The target was a bacterial thymidine kinase, the enzyme that phosphorylates thymidine. Its binding site combined the face of a helix, an exposed strand and neighboring loops.

Target sequence: MASLHFKFAAMNSGKSTQLIQAHFNYIERGMYPLAMTPECDSRYGKGVIGARVGLKLEVDVFEKETNLFTTISTRLENQKIDVFIIDEGQFLSREQVYQLANVVDQLNIPVIVYGLKTDFKLEMFEGSYHLMCLADKVEELKTVCWCGNKAHMNARVSDSGVVLREGEQVEIGGNERYVSLCRKHFMNGNASR

Starting binder, a 63-residue minibinder: DRALVEGIVRRMLRGDPVEVQLKTDEDGEPYLKITLTLDGRPNRYLVSLAFFREVLRELEARQ

Predicted complex (target, then binder):
Amino acid sequence: MASLHFKFAAMNSGKSTQLIQAHFNYIERGMYPLAMTPECDSRYGKGVIGARVGLKLEVDVFEKETNLFTTISTRLENQKIDVFIIDEGQFLSREQVYQLANVVDQLNIPVIVYGLKTDFKLEMFEGSYHLMCLADKVEELKTVCWCGNKAHMNARVSDSGVVLREGEQVEIGGNERYVSLCRKHFMNGNASR
Amino acid sequence: DRALVEGIVRRMLRGDPVEVQLKTDEDGEPYLKITLTLDGRPNRYLVSLAFFREVLRELEARQ
């Protein structure tokens, strides 16, 4: 029976590597993966799923208004799909998460969504909230803090090394960077060392 | 991680079809465009040349 999976990480880079590896593993088995990412302007990259180690996967994009159930149903008229893989699942709408559940339930296609759970203020993204509610399987991908302990927090850090506590959930054109931290170092504002 | 690059190298050593093109990104950095075609359907992975060399060196050192 097909399942809806939500795999979340504290930080994007480890997440994207695992997504790309999973896609390759399906190809190695002679199966037909389909991968998509939500359309973003240049602030999230150039419509490319990439990792620190210089790995990228060319994927299709979808918009906020895209009906994902109809998209998959239409594609099945011309191609086989053994698994549907989505990156940046935190940006899905409520309706899109329900559409993915219908892909699983009505089309019998496994769906694997990769993304973040919480923003830099520890508040949930809309898509992440609904994925936590609807997914059959939820997994936190291992990420480490600079101290070596498990990291669960996605900290936004200024150029000067300050852990930021305020700001928009999605920033455009800022100099901020994101690092994964354990709760202790997140709360203390210790982005390194 | 390295597993994807290792898998591609293993396909090459087995003689399985792998299409490789050397390209340059918008910053002038070289990368490999690797295409694995399954039943006429291409799947394209982009791997920086530097990372590919790193993994290849590691695989050679293990022999």

The binder's first helix lay against target Ile20, Phe24 and Glu28, while its third strand ran alongside the target's Gly54 to Glu58. All structures and binding outcomes here were computed, not measured.

## Round 1: E6D+N43D

E6D+N43D likely gave a much poorer binder than the running best, still the starting design. Binder Glu6 had made no steady contact, whereas Asn43, in the third strand, had rested against target His23 and Ile27. The variant could not be placed reliably on the target, so neither aspartate could be singled out.

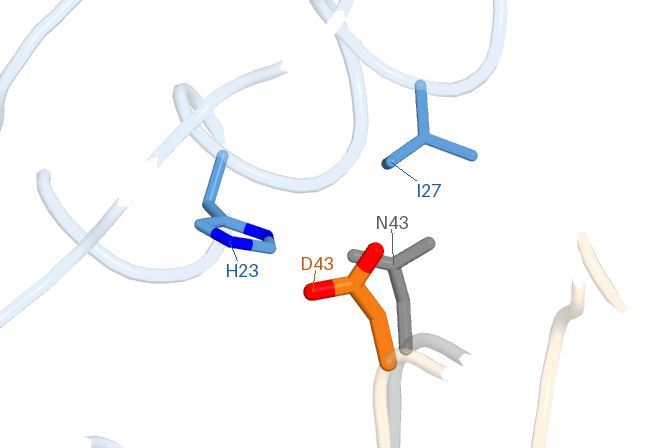
N43D beside target His23 and Ile27, with the old side chain gray, the new one orange and target residues blue. In every panel, a dashed line is a polar contact in that particular model; a bond that most other predictions lack is treated as absent in the text.

## Round 2: R2E+L32A+N43D

For predicted binding, R2E+L32A+N43D was very harmful. Binder positions 2 and 32 had no lasting target contact before or after. Asp43 kept Asn43's contact with target His23 but lost Ile27, a small change that did not readily explain so large a drop.

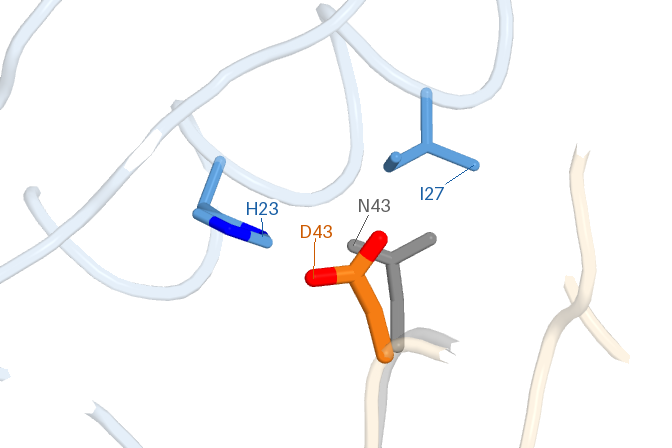
N43D with target His23 and Ile27.

## Round 3: L4A+R14K+K33D

The L4A+R14K+K33D variant lost much of its predicted affinity. In the binder's first helix, Leu4 had nestled against target Ile20 and Phe24, and Arg14 had formed a salt bridge with Glu28. Binder Lys33, in the second strand, had grazed target Glu58. No dependable pose emerged. Alanine may have left the hydrophobic patch uncovered, and Asp33 may have repelled Glu58.

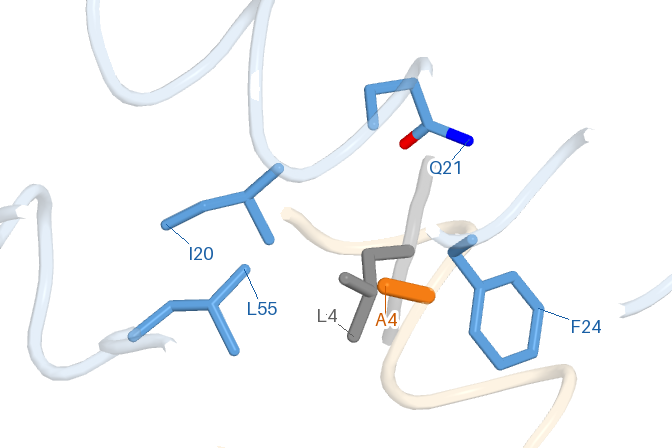
L4A with target Ile20, Gln21, Phe24 and Leu55.

## Round 4: D1Q+V5A+L38I

D1Q+V5A+L38I likely bound far less well than the running best. Binder Gln1 sat more firmly against target Thr17 and Leu55 than aspartate had, and its backbone hydrogen-bonded to Gln21. Ala5, however, lost valine's faint touch on Leu55, and Ile38 met Ile27 instead of Gly30 and Tyr32.

Binder Leu4 gained contact with Leu55, but Arg14 lost its salt bridge, Leu36 left Ile27 and Val47 left Leu55. The new contacts apparently could not make up for those lost.

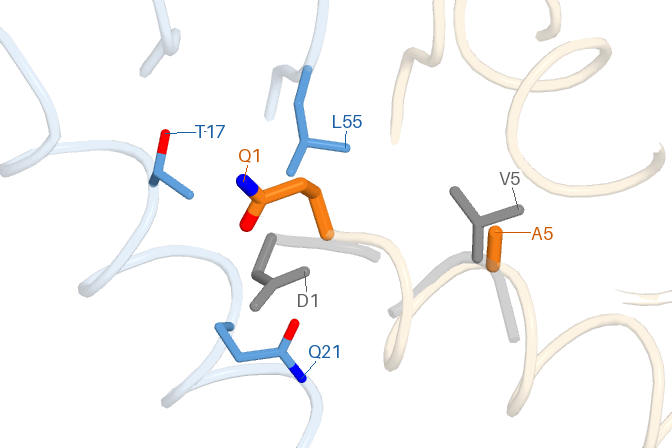
D1Q and V5A with target Thr17, Gln21 and Leu55, the old binder laid onto the new pose.

## Round 5: P17E+L32A

For predicted binding, P17E+L32A was beneficial, and the variant became the running best. Neither binder position, in the first and second strands respectively, touched the target steadily before or after.

The contacts changed along the first helix instead. Binder Val5 gained target Leu55, Ile8 gained Gln21 and Met12 gained Phe24, while Leu4 left Ile20 and Phe24 and Arg11 lay less closely against Glu28. The pair may have acted indirectly, through the binder's fold.

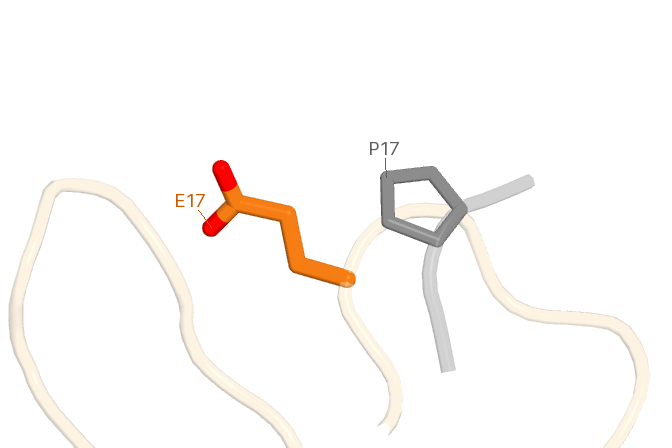
P17E, with no target residue close enough to be drawn.

## Round 6: R2T+D39S+F51G

The R2T+D39S+F51G variant suffered a large loss of predicted affinity, and its placement was uncertain. Binder Asp39, in a loop, had leaned on target Tyr32 and hydrogen-bonded to it, while Arg2 and Phe51 had only brushed Val53. Serine may have been too short to reach Tyr32, and glycine may have destabilized the second helix.

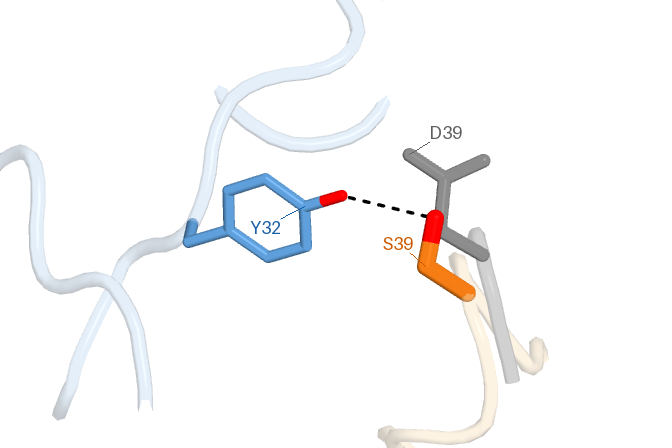
D39S beside target Tyr32.

## Round 7: R2E+L38A+N43D

R2E+L38A+N43D likely gave a better binder than the running best, and was carried forward together with P17E+L32A. Each substitution reduced direct contact. Binder Glu2 lost arginine's light touch on target Val53, Ala38 gave up leucine's packing against Gly30, Met31 and Tyr32, and Asp43 only skimmed His23 and Ile27.

Elsewhere, binder Leu4 regained Ile20, and both it and Ala3 settled against Gln21. Val5 left Leu55, Ile8 left Gln21, and Arg11 lost its salt bridge to Glu28. Trimming the second strand perhaps let the helix seat differently. All the substitutions of round 2 were now present, so their effect seemed to depend on the surrounding sequence.

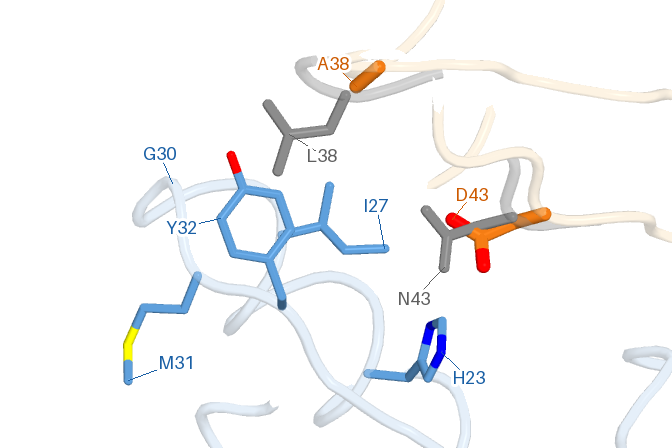
L38A and N43D with target His23, Ile27, Gly30, Met31 and Tyr32.

## Round 8: D1Q+R41S+L46I

For predicted binding, D1Q+R41S+L46I was strongly detrimental. Binder Gln1 kept aspartate's contact with target Val53. Ser41 still touched Tyr32 but lacked arginine's hydrogen bonds to the backbone of Pro33 and Lys80, plausibly for want of reach. Ile46 preserved the backbone pairing with Lys56, while its side chain moved from Glu58 to Lys56. Binder Ala3 also left target Gln21.

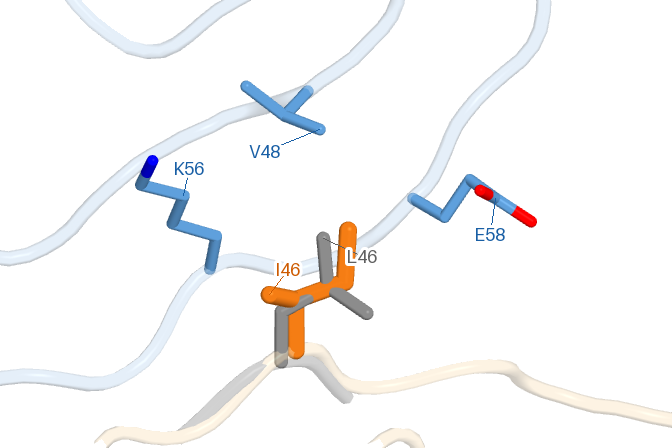
L46I with target Val48, Lys56 and Glu58.

## Round 9: L4Q+S48Y

The L4Q+S48Y variant lost a great deal of predicted affinity and had no trustworthy pose. Binder Leu4 had been lodged among target Thr17, Ile20, Gln21 and Phe24, and Ser48, just past the third strand, had made a backbone hydrogen bond with Gly54. Polar glutamine probably suited the largely hydrophobic patch poorly, though bulky tyrosine could also have disturbed the pairing.

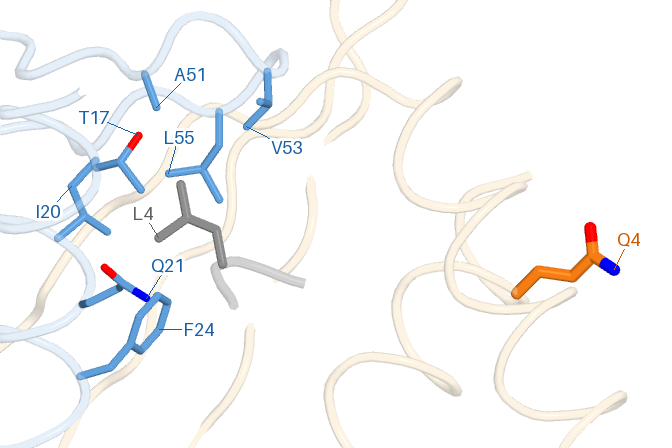
L4Q with target Thr17, Ile20, Gln21, Phe24 and neighbors, the variant laid onto the earlier design's pose.

## Round 10: L4N+V47W+F51I

L4N+V47W+F51I likely made a far weaker binder than the running best. Binder Val47 had rested on target Leu55, and Phe51 had covered Val53, Gly54 and Leu55. The variant could not be docked with confidence. Asparagine again put a polar group in Leu4's place, tryptophan may have crowded Leu55, and isoleucine lacked phenylalanine's broad, flat face.

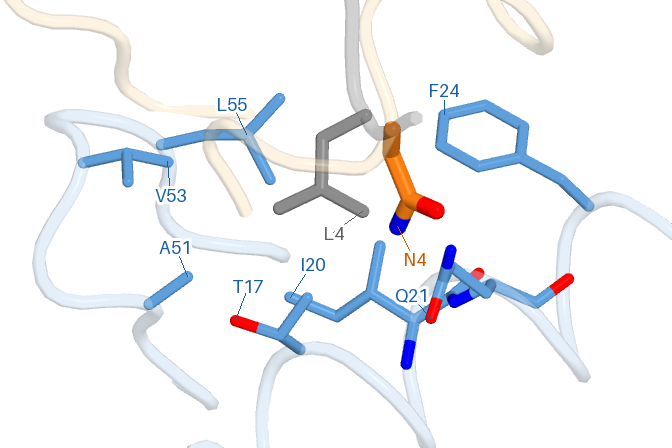
L4N with target Thr17, Ile20, Gln21, Phe24 and neighbors, the variant laid onto the earlier design's pose.

## Round 11: K33Y+S48E

For predicted binding, K33Y+S48E was very damaging. Binder Lys33 had by now formed a salt bridge with target Glu58, which tyrosine replaced with a hydrogen bond and packing. Glu48 kept the backbone bond to Gly54 and also pressed against it, while binder Ala3 left target Gln21. Added packing apparently did not offset the lost charge pair or the new acid at position 48.

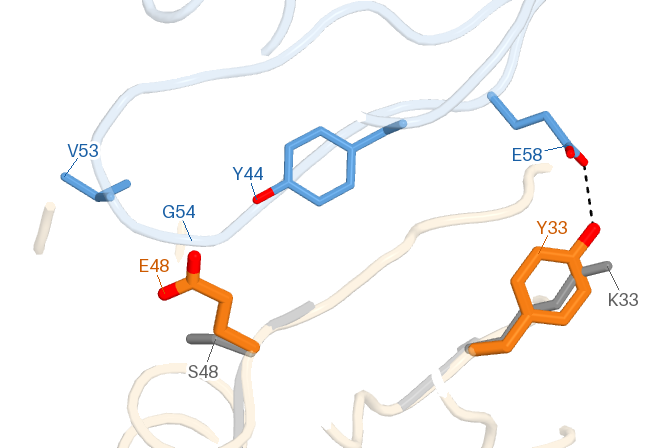
S48E and K33Y with target Tyr44, Val53, Gly54 and Glu58.

## Round 12: K33Q+R41E+F51V

The K33Q+R41E+F51V variant fell sharply in predicted affinity, and its binding mode was unresolved. In the binder, neutral Gln33 could not keep the salt bridge to target Glu58, and Glu41 could not donate arginine's hydrogen bonds to the target backbone. Val51 offered less surface than phenylalanine to Val53 and Leu55. Any of these might have contributed.

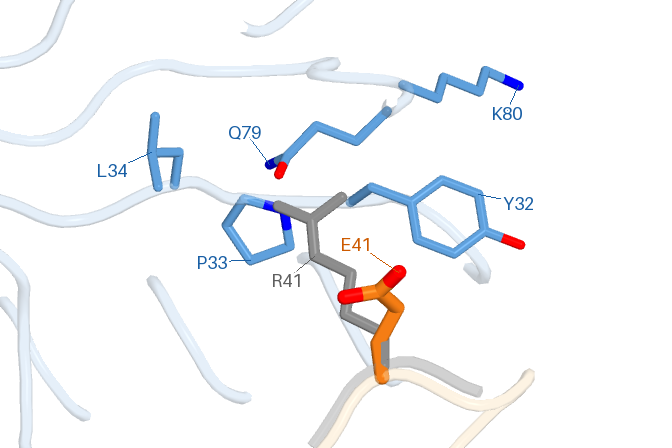
R41E with target Tyr32, Pro33, Leu34, Gln79 and Lys80, the variant laid onto the earlier design's pose.

## Round 13: Q21P+K33R+L46Q

Q21P+K33R+L46Q likely bound much more poorly than the running best. Binder Pro21 just reached target Glu58, where glutamine had made no steady contact. Arg33 kept the positive charge but not the salt bridge. Gln46 lost both leucine's packing against Glu58 and its backbone bond to Lys56, and binder Asp39 no longer lay against target Tyr32. Proline in the first strand may have distorted the binder's sheet, or Gln46 may itself have loosened the pairing.

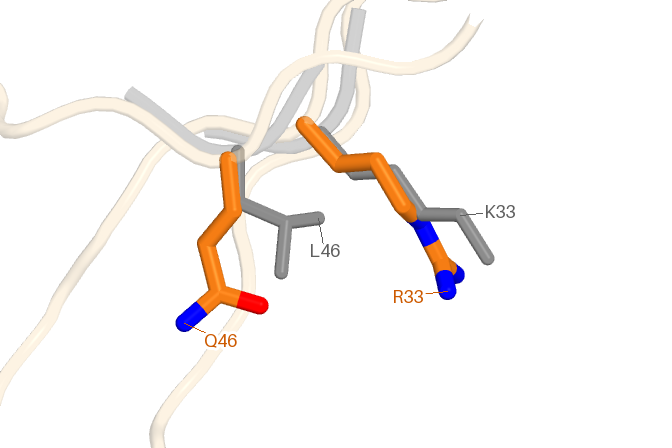
L46Q and K33R, the old binder laid onto the new pose, with no target residue close enough to be drawn.

## Round 14: L4P+R14E

For predicted binding, L4P+R14E was severely harmful, leaving no credible pose. Proline at binder position 4 removed leucine's hydrophobic reach and may have distorted the helix. Binder Arg14 had lain against target Ile27 and hydrogen-bonded to its backbone. Glutamate could not donate that bond and may have repelled nearby Glu28.

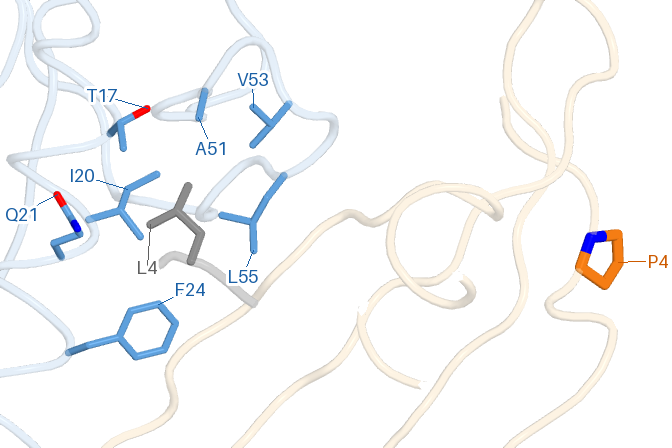
L4P with target Thr17, Ile20, Gln21, Phe24 and neighbors, the variant laid onto the earlier design's pose.

## Round 15: A3Q+R10S+D43P

The A3Q+R10S+D43P variant gave up much of its predicted affinity and could not be positioned reliably. Binder Ala3 had fitted against target Gln21, Arg10 had formed a salt bridge with Glu28, and Asp43 had lightly touched His23 and Ile27. Serine removed the charge partner for Glu28, and proline may have disrupted the third strand just ahead of its pairing with the target.

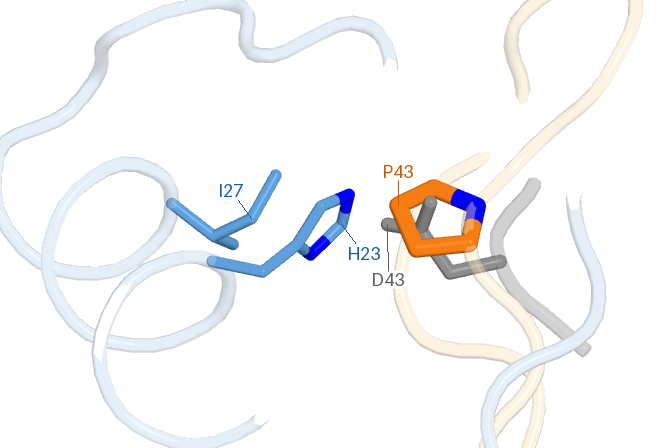
D43P beside target His23 and Ile27.

## What the predictions favored

The best design came from round 7 and carried R2E+P17E+L32A+L38A+N43D. Its interface was modelled with confidence, and it was predicted to bind far better than the starting design.

Final binder: DEALVEGIVRRMLRGDEVEVQLKTDEDGEPYAKITLTADGRPDRYLVSLAFFREVLRELEARQ

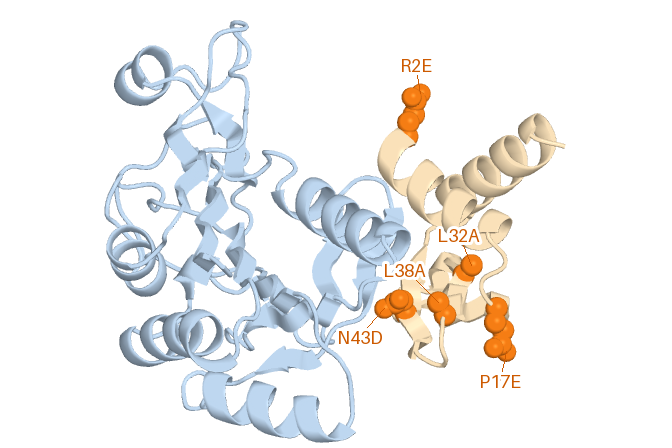
The whole final complex, with the target pale blue, the binder pale orange and side chains that differ from the start as orange spheres.

Because substitutions always came in groups, preferences at single positions remained inferences. The predictions favored a hydrophobic helix face, with binder Leu4 and Ile8 over the target patch around Ile20 and Phe24. They also favored an intact strand edge, with binder Arg44, Leu46 and Ser48 pairing through their backbones with target Glu58, Lys56 and Gly54. Binder Tyr45, Val47 and Phe51 supplied aromatic and aliphatic cover for target Leu55.

Around this core, the favored design set binder Arg10 against target Glu28 and Lys33 against Glu58. Binder Arg14 and Arg41 donated hydrogen bonds to the target backbone, Asp39 held target Tyr32, and Glu26 paired with target Lys46. Alanine was acceptable at binder positions 32 and 38.

The predictions disfavored variants with a small, polar or proline residue at position 4, a smaller residue at 51, a larger one at 48, a replacement for Lys33, Arg41 or Leu46, or a new proline in a strand.